Biochemist: What surface does this minibinder cover on its target, the antitoxin VbhA domain-containing protein from an unclassified Hymenobacter?

Target: MASPEFTPFPPDLPPAERQARLKRQSHVTWGVAIATIAGAAPSPIVLDALQGYIDGEQSLEDLMALYNPSEADTQALAATVRREKFTR

Starting binder: SPNTFEVMRIFAKVLGGFIKSKEGRKEVKERLKDPEKRRELFKEIRDRLKEEFQKNLGFSEERAEEVADAIEERMERHDEDFVPHLIDFIKLFE

Backbone model:
Amino acid sequence: MASPEFTPFPPDLPPAERQARLKRQSHVTWGVAIATIAGAAPSPIVLDALQGYIDGEQSLEDLMALYNPSEADTQALAATVRREKFTR
Amino acid sequence: SPNTFEVMRIFAKVLGGFIKSKEGRKEVKERLKDPEKRRELFKEIRDRLKEEFQKNLGFSEERAEEVADAIEERMERHDEDFVPHLIDFIKLFE
């Protein structure tokens, strides 16, 4: 089973935000496990996008709405997620 | 081969099908309390996943069954992790 690597939460997160991130990480972790069993283990670019969802930078619906598996669309999504991380 | 997001969307769709109505959410909560009913629920989730894998990912019967069985085993082996996940998912609809 592939094990996605997600960033540990900052130790001083407010409790409500920590709980929200734990819930989103749980959803993603199970989704990734299911996808890996089905032969669709996430690429590093997809893992970066999923990290953004866990951190509250993107909604899951936004990620699924951007689902259009072309190389250009994947590169655009990864660049957007990376930019948001660096500006925060 | 299938895209990660396609499979995750199928998983969310299958779970959502059980809990999108108030009656469904109430039923799932009750079934999760009883180990035998919980095991039956996991098998129903497995059956829907197999169906979706064939229909929407083009898996052969044999591939879909193998993958669905592996997913069911993971849910059963890690039910202490999966049951809270399903409960949290239900709360999103409440």

Structural biologist: A largely hydrophobic patch: the target helix carrying W30, I34 and I37, the following loop, and nearby V46, L50 and Y67. Binder helices 1 and 4 lie against it. All structures and binding effects here are computed predictions, with no measurements behind them.

Biochemist: How does the candidate with binder mutations E6L, R74S and F82Q fare?

Structural biologist: Originally E6 touches target Y67, R74 meets target M1, W30, A33 and I37, and F82 rests on target W30. Computed binding goes down. The binder shifts, with L6 on target P69, S74 grazing I37 and Q82 making a backbone hydrogen bond to W30. Thinner packing around W30 may be responsible.

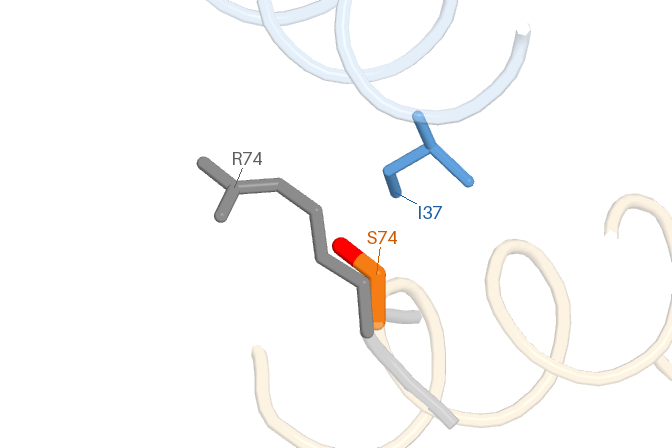
R74S near target I37, with the old side chain gray, the new one orange and target residues blue. The close-ups each come from a single predicted structure, whose polar contacts are dashed; the description keeps to bonds found in a majority of the models.

Biochemist: What about R9M and V67I?

Structural biologist: R9 grazes target M64 and Y67; V67 contacts target I37 and A38. Computed binding holds level. M9 settles against target L60 and M64, but I67 keeps only A38, and binder R63 loses its hydrogen bond there. Gains and losses may cancel.

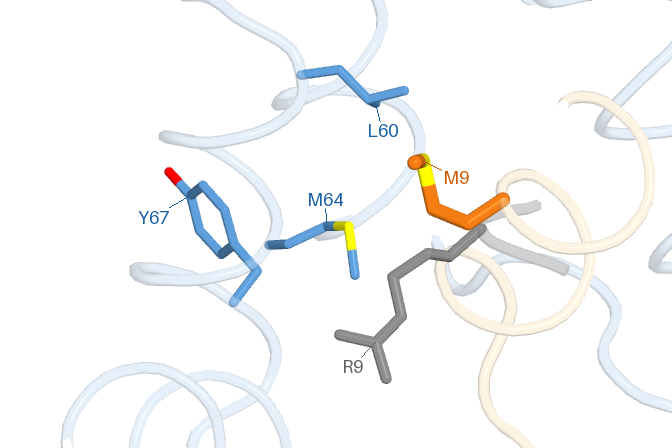
R9M with target L60, M64 and Y67.

Biochemist: And N3S, F5L and H85E?

Structural biologist: N3 touches target Y67, and F5 covers target V46, L63 and Y67. H85 hydrogen-bonds to target S26 and leans on H27 and W30. The calculation has no clear preference. S3 makes little contact and L5 loses V46, perhaps offset by E85 hydrogen-bonding to both S26 and H27.

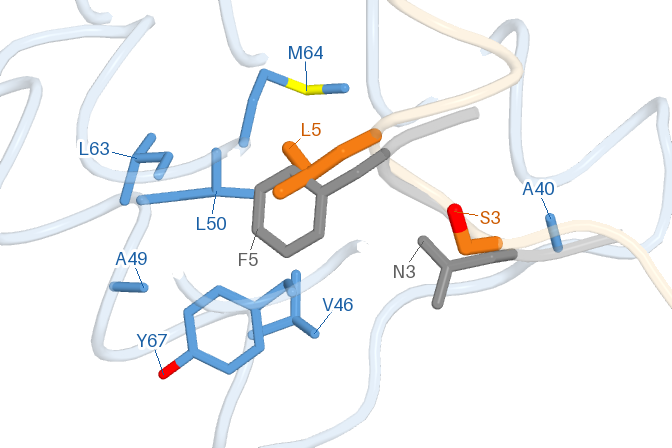
F5L and N3S with target A40, V46, L63, Y67 and their neighbors.

Biochemist: What do E6G and L92F do?

Structural biologist: E6 lies against target Y67, while L92 hardly reaches target H27. Computed binding is about the same. G6 has no lasting contact, which the larger F92 may make up for by resting on H27.

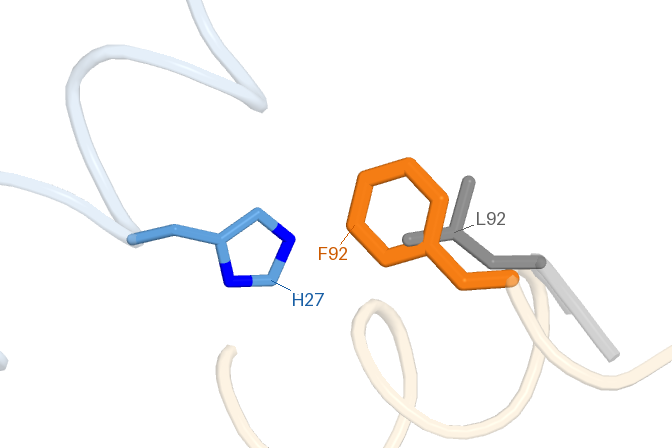
L92F beside target H27.

Biochemist: How about F5L, E6Q and M75I?

Structural biologist: In helix 1, F5 contacts target V46, L63 and Y67, and E6 shares Y67. In helix 4, M75 touches target W30. Computed binding goes up, making this the running best. L5 keeps Y67, I75 keeps W30, and Q6 adds a hydrogen bond to Y67. A neutral amide may suit this hydrophobic edge better than a charge, though no mutation is isolated.

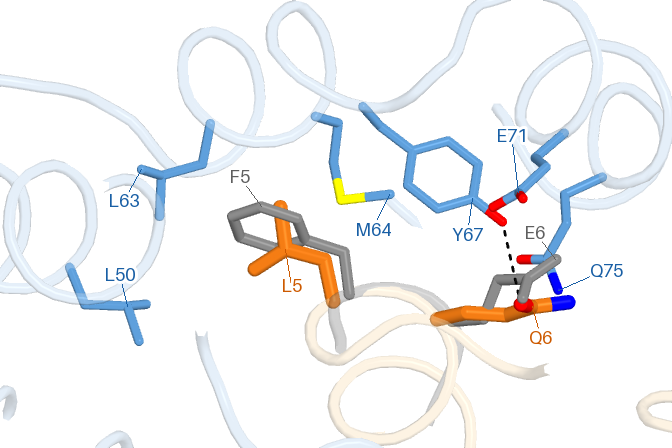
F5L and E6Q with target L50, L63, M64, Y67, E71 and Q75.

Biochemist: Suppose F11W and R74H are added to that?

Structural biologist: F11 sits against target W30 and I34, and R74 against target W30 and I37. The calculation favors the pair, so both join the running best. W11 keeps I34, and H74 keeps both partners. Binder H85 regains a hydrogen bond to target S26, while binder I75 loosens from W30. The new rings may fit the target helix better, but the contacts offer no clear explanation.

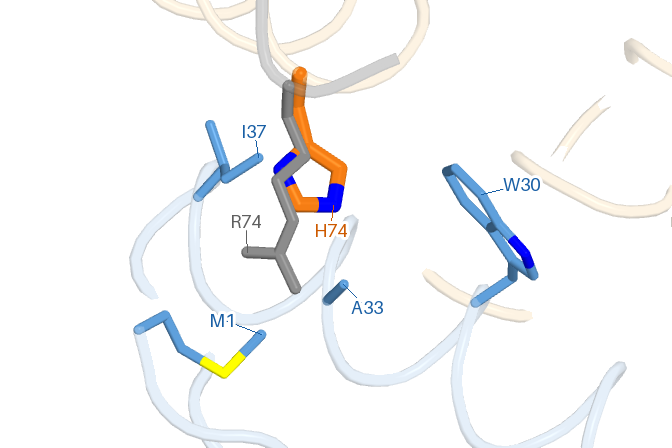
R74H with target M1, W30, A33 and I37.

Biochemist: What happens with K43R and H85E?

Structural biologist: K43, in helix 3, has no regular target partner; H85 engages target S26, H27 and W30. Computed binding stays level. R43 remains unengaged, and E85 hydrogen-bonds to S26 and H27, apparently an adequate substitute for histidine.

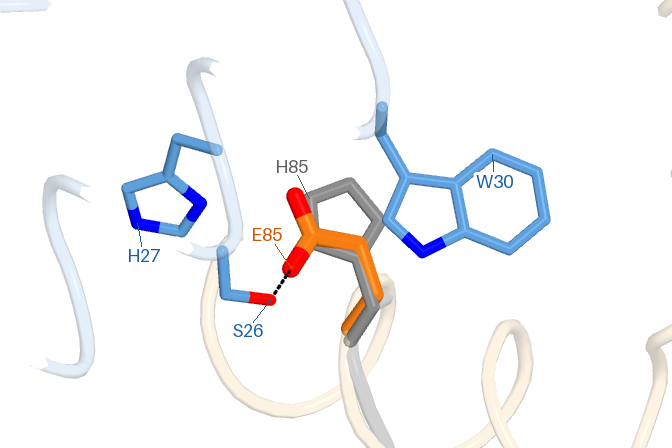
H85E with target S26, H27 and W30.

Biochemist: And H85E alongside N3S and F59W?

Structural biologist: H85 has those same partners, while binder loop residues N3 and F59 brush target A40 and A38, respectively. The prediction is essentially unchanged. E85 forms both hydrogen bonds, S3 still brushes A40, and W59 presses on A38. Extra bulk at this edge seems to add little.

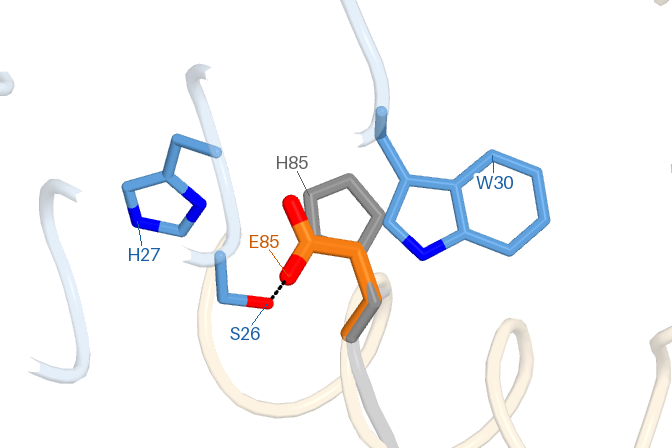
H85E beside target S26, H27 and W30.

Biochemist: What of P2L with H85L?

Structural biologist: P2 skims target A38 and A40; H85 hydrogen-bonds to target S26. Computed binding holds steady. L2 lies on target G39 and A40, and L85 on target S26, H27 and W30, so nonpolar contact may replace the lost bond.

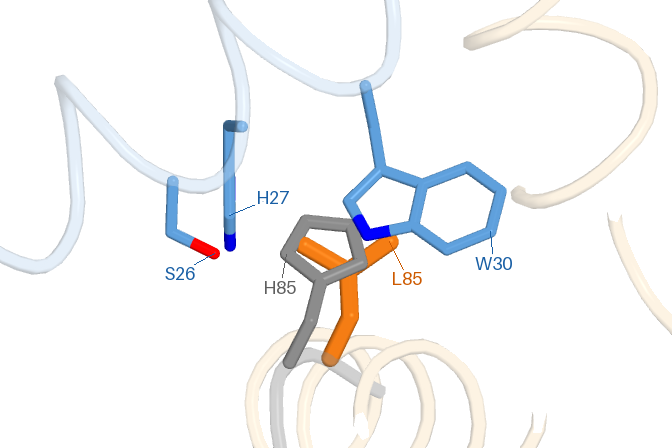
H85L with target S26, H27 and W30.

Biochemist: How do R77E, H85E and L92M compare?

Structural biologist: Along helix 4, R77 has no stable target contact, H85 meets target S26, H27 and W30, and L92 now rests on H27. The calculation finds little difference. None of the replacements holds a contact, suggesting that this end of the helix contributes modestly.

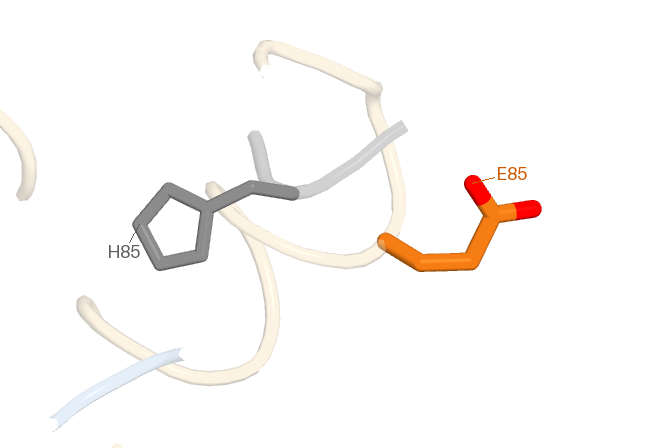
H85E, with no target residue close enough to draw.

Biochemist: And V7Q, I71A and F82Y?

Structural biologist: V7 nestles among target I34, A35 and A38, I71 meets target I34 and I37, and F82 touches target W30. Computed binding goes down sharply. No reliable arrangement emerges, so the new contacts are unknown. Plausibly, glutamine buries a polar group while alanine leaves a cavity, but the three effects cannot be separated.

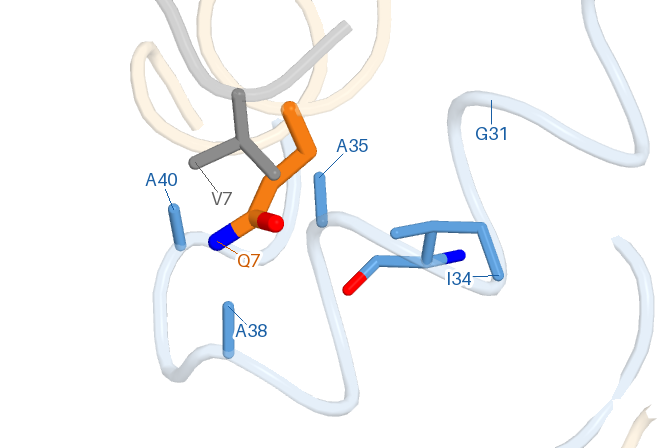
V7Q overlaid on the earlier pose, with target G31, I34, A35, A38 and A40.

Biochemist: What follows from P2K, M8F and V67N?

Structural biologist: P2 grazes target A38 and A40, M8 contacts target G31 and L50, and V67 covers target I37 and A38. This candidate is disfavored by the calculation. K2 finds no partner and N67 makes only faint contact. F8 adds target V28 and V32, yet binder V7 loses A38. The ring may displace helix 1, and polar asparagine probably suits its nonpolar neighbors poorly.

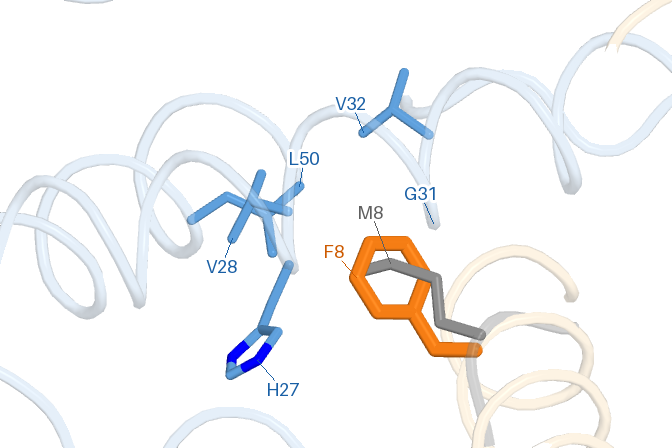
M8F with target H27, V28, G31, V32 and L50.

Biochemist: How about W11M, I71L and H85I?

Structural biologist: W11 and I71 share target I34, I71 also reaches target I37, and H85 hydrogen-bonds to target S26. Computed binding goes down. M11 adds target W30, L71 retains both partners, and I85 loses the bond. Binder V67 and H78 slip off target I37 and W30, respectively. Since other candidates tolerate losing that bond, altered central packing seems the likelier cause.

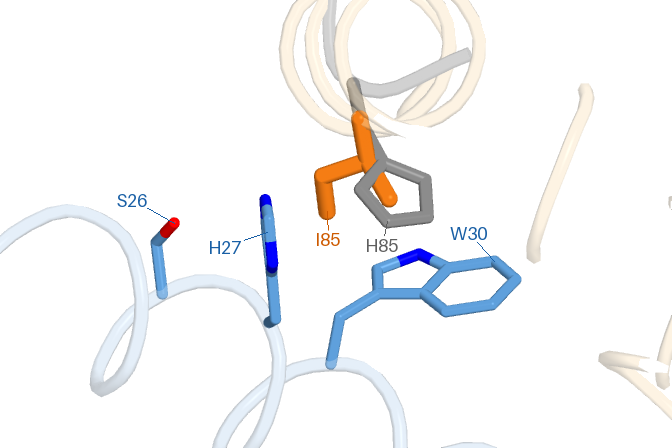
H85I with target S26, H27 and W30.

Biochemist: And P2R, L5N and L92N?

Structural biologist: P2 skims target A38 and A40, L5 lightly touches target V46, L50, L63, M64 and Y67, and L92 rests on target H27. The calculation strongly disfavors this set. R2 and N5 hold no contacts, and N92 scarcely reaches H27. Even loose hydrophobic cover from L5 may matter, and asparagine could also destabilize both helices.

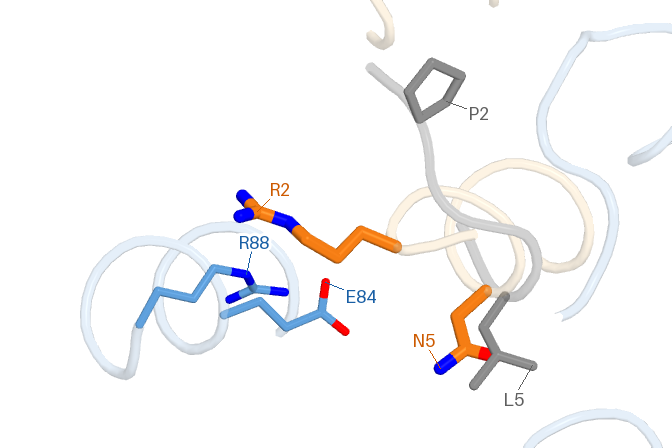
L5N and P2R with target E84 and R88.

Biochemist: What do P2Y and I75P give?

Structural biologist: Both original contacts are light: P2 with target A38 and A40, I75 with target W30. Computed binding goes far down. Y2 hydrogen-bonds to the A38 backbone, but P75 disengages, binder H78 loses W30, and binder H85 loses target S26 and H27. Proline lacks the backbone hydrogen a helix needs, so it probably distorts helix 4.

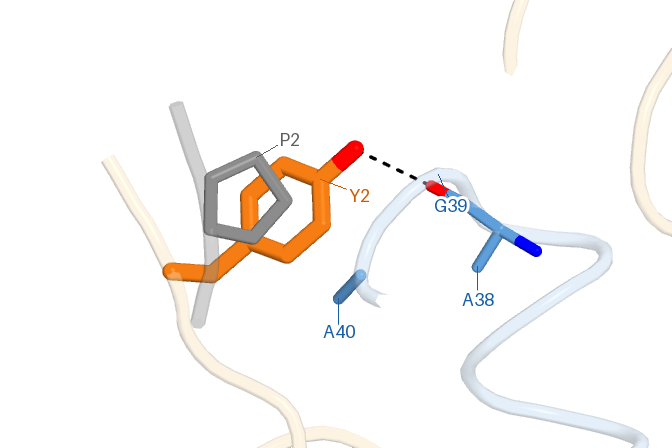
P2Y with target A38, G39 and A40.

Biochemist: How do H74L and H85F fare?

Structural biologist: H74 spans target W30 and I37; H85 engages target S26, H27 and W30. Computed binding is similar. L74 keeps both partners and adds target M1, while F85 keeps H27 and W30. Covering these surfaces seems to matter more than having histidine.

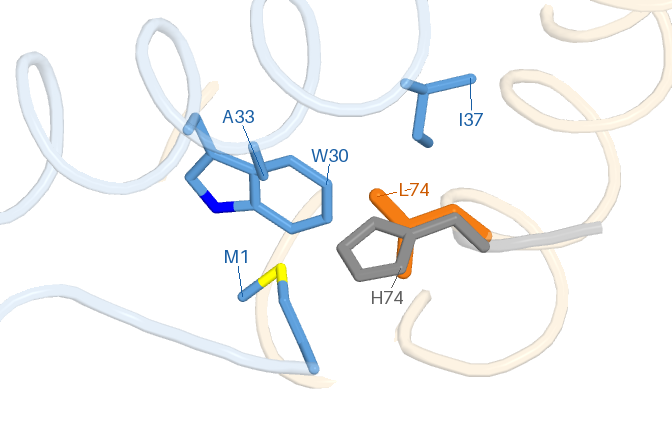
H74L with target M1, W30, A33 and I37.

Biochemist: And T4W with R9K?

Structural biologist: T4 hydrogen-bonds to the backbone of target A40 and A41 and touches P42 and V46; R9 now lies on target M64. The pair is disfavored by the calculation. W4 loses those bonds and reaches target L50, which binder M8 gives up. K9 merely brushes target N68. Bulk probably cannot replace threonine's well-placed hydroxyl.

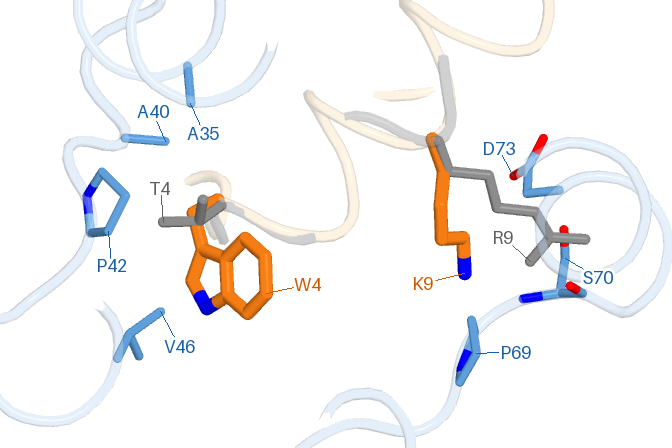
T4W and R9K with target A35, A40, P42, V46, P69, S70 and D73.

Biochemist: What about N3T and H85Y?

Structural biologist: N3 grazes target A40, and H85 contacts target S26, H27 and W30. Computed binding hardly moves. T3 stays peripheral, while Y85 covers the same residues without the S26 hydrogen bond, again suggesting a tolerant position.

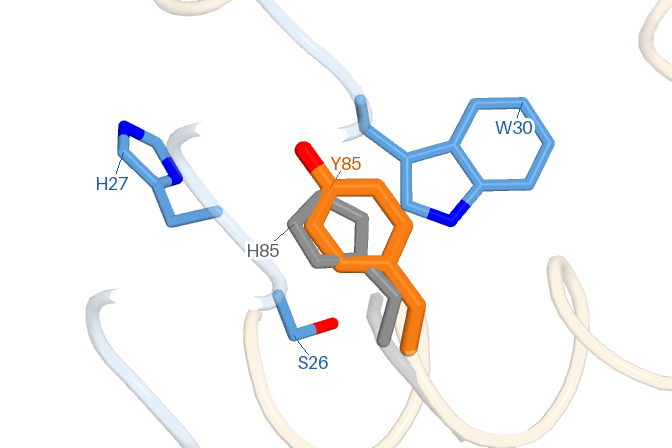
H85Y with target S26, H27 and W30.

Biochemist: Which design is best overall?

Structural biologist: The one carrying F5L, E6Q, F11W, R74H and M75I. The calculation favors it over the start and predicts its interface confidently.

Final binder: SPNTLQVMRIWAKVLGGFIKSKEGRKEVKERLKDPEKRRELFKEIRDRLKEEFQKNLGFSEERAEEVADAIEEHIERHDEDFVPHLIDFIKLFE

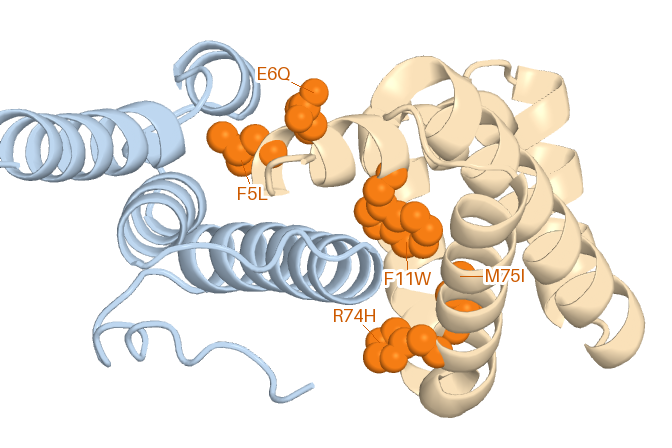
The final complex, with the target pale blue, the binder pale orange and side chains changed from the start as orange spheres.

Biochemist: So what does this target want from a binder?

Structural biologist: The predictions favor close, mostly nonpolar cover of target W30, I34, I37 and A38. Binder V7, V67 and I71 supply branched hydrophobic side chains, W11 covers I34, and the rings of H78 and F82 meet W30. Binder position 74 accepts histidine or leucine, both large enough to bridge W30 and I37.

In helix 1, they favor threonine at 4 to bond with the target loop, a hydrophobic residue at 5 and flexible methionine at 8, with glutamine at 6 possibly helping. Binder positions 3 and 85 appear permissive.

Disfavored candidates warn against polar residues at binder positions 5, 7 and 67, small ones at 71 and 74, bulky rings at 4 and 8, and proline within helix 4. Because the mutations come in groups, each individual preference remains an inference.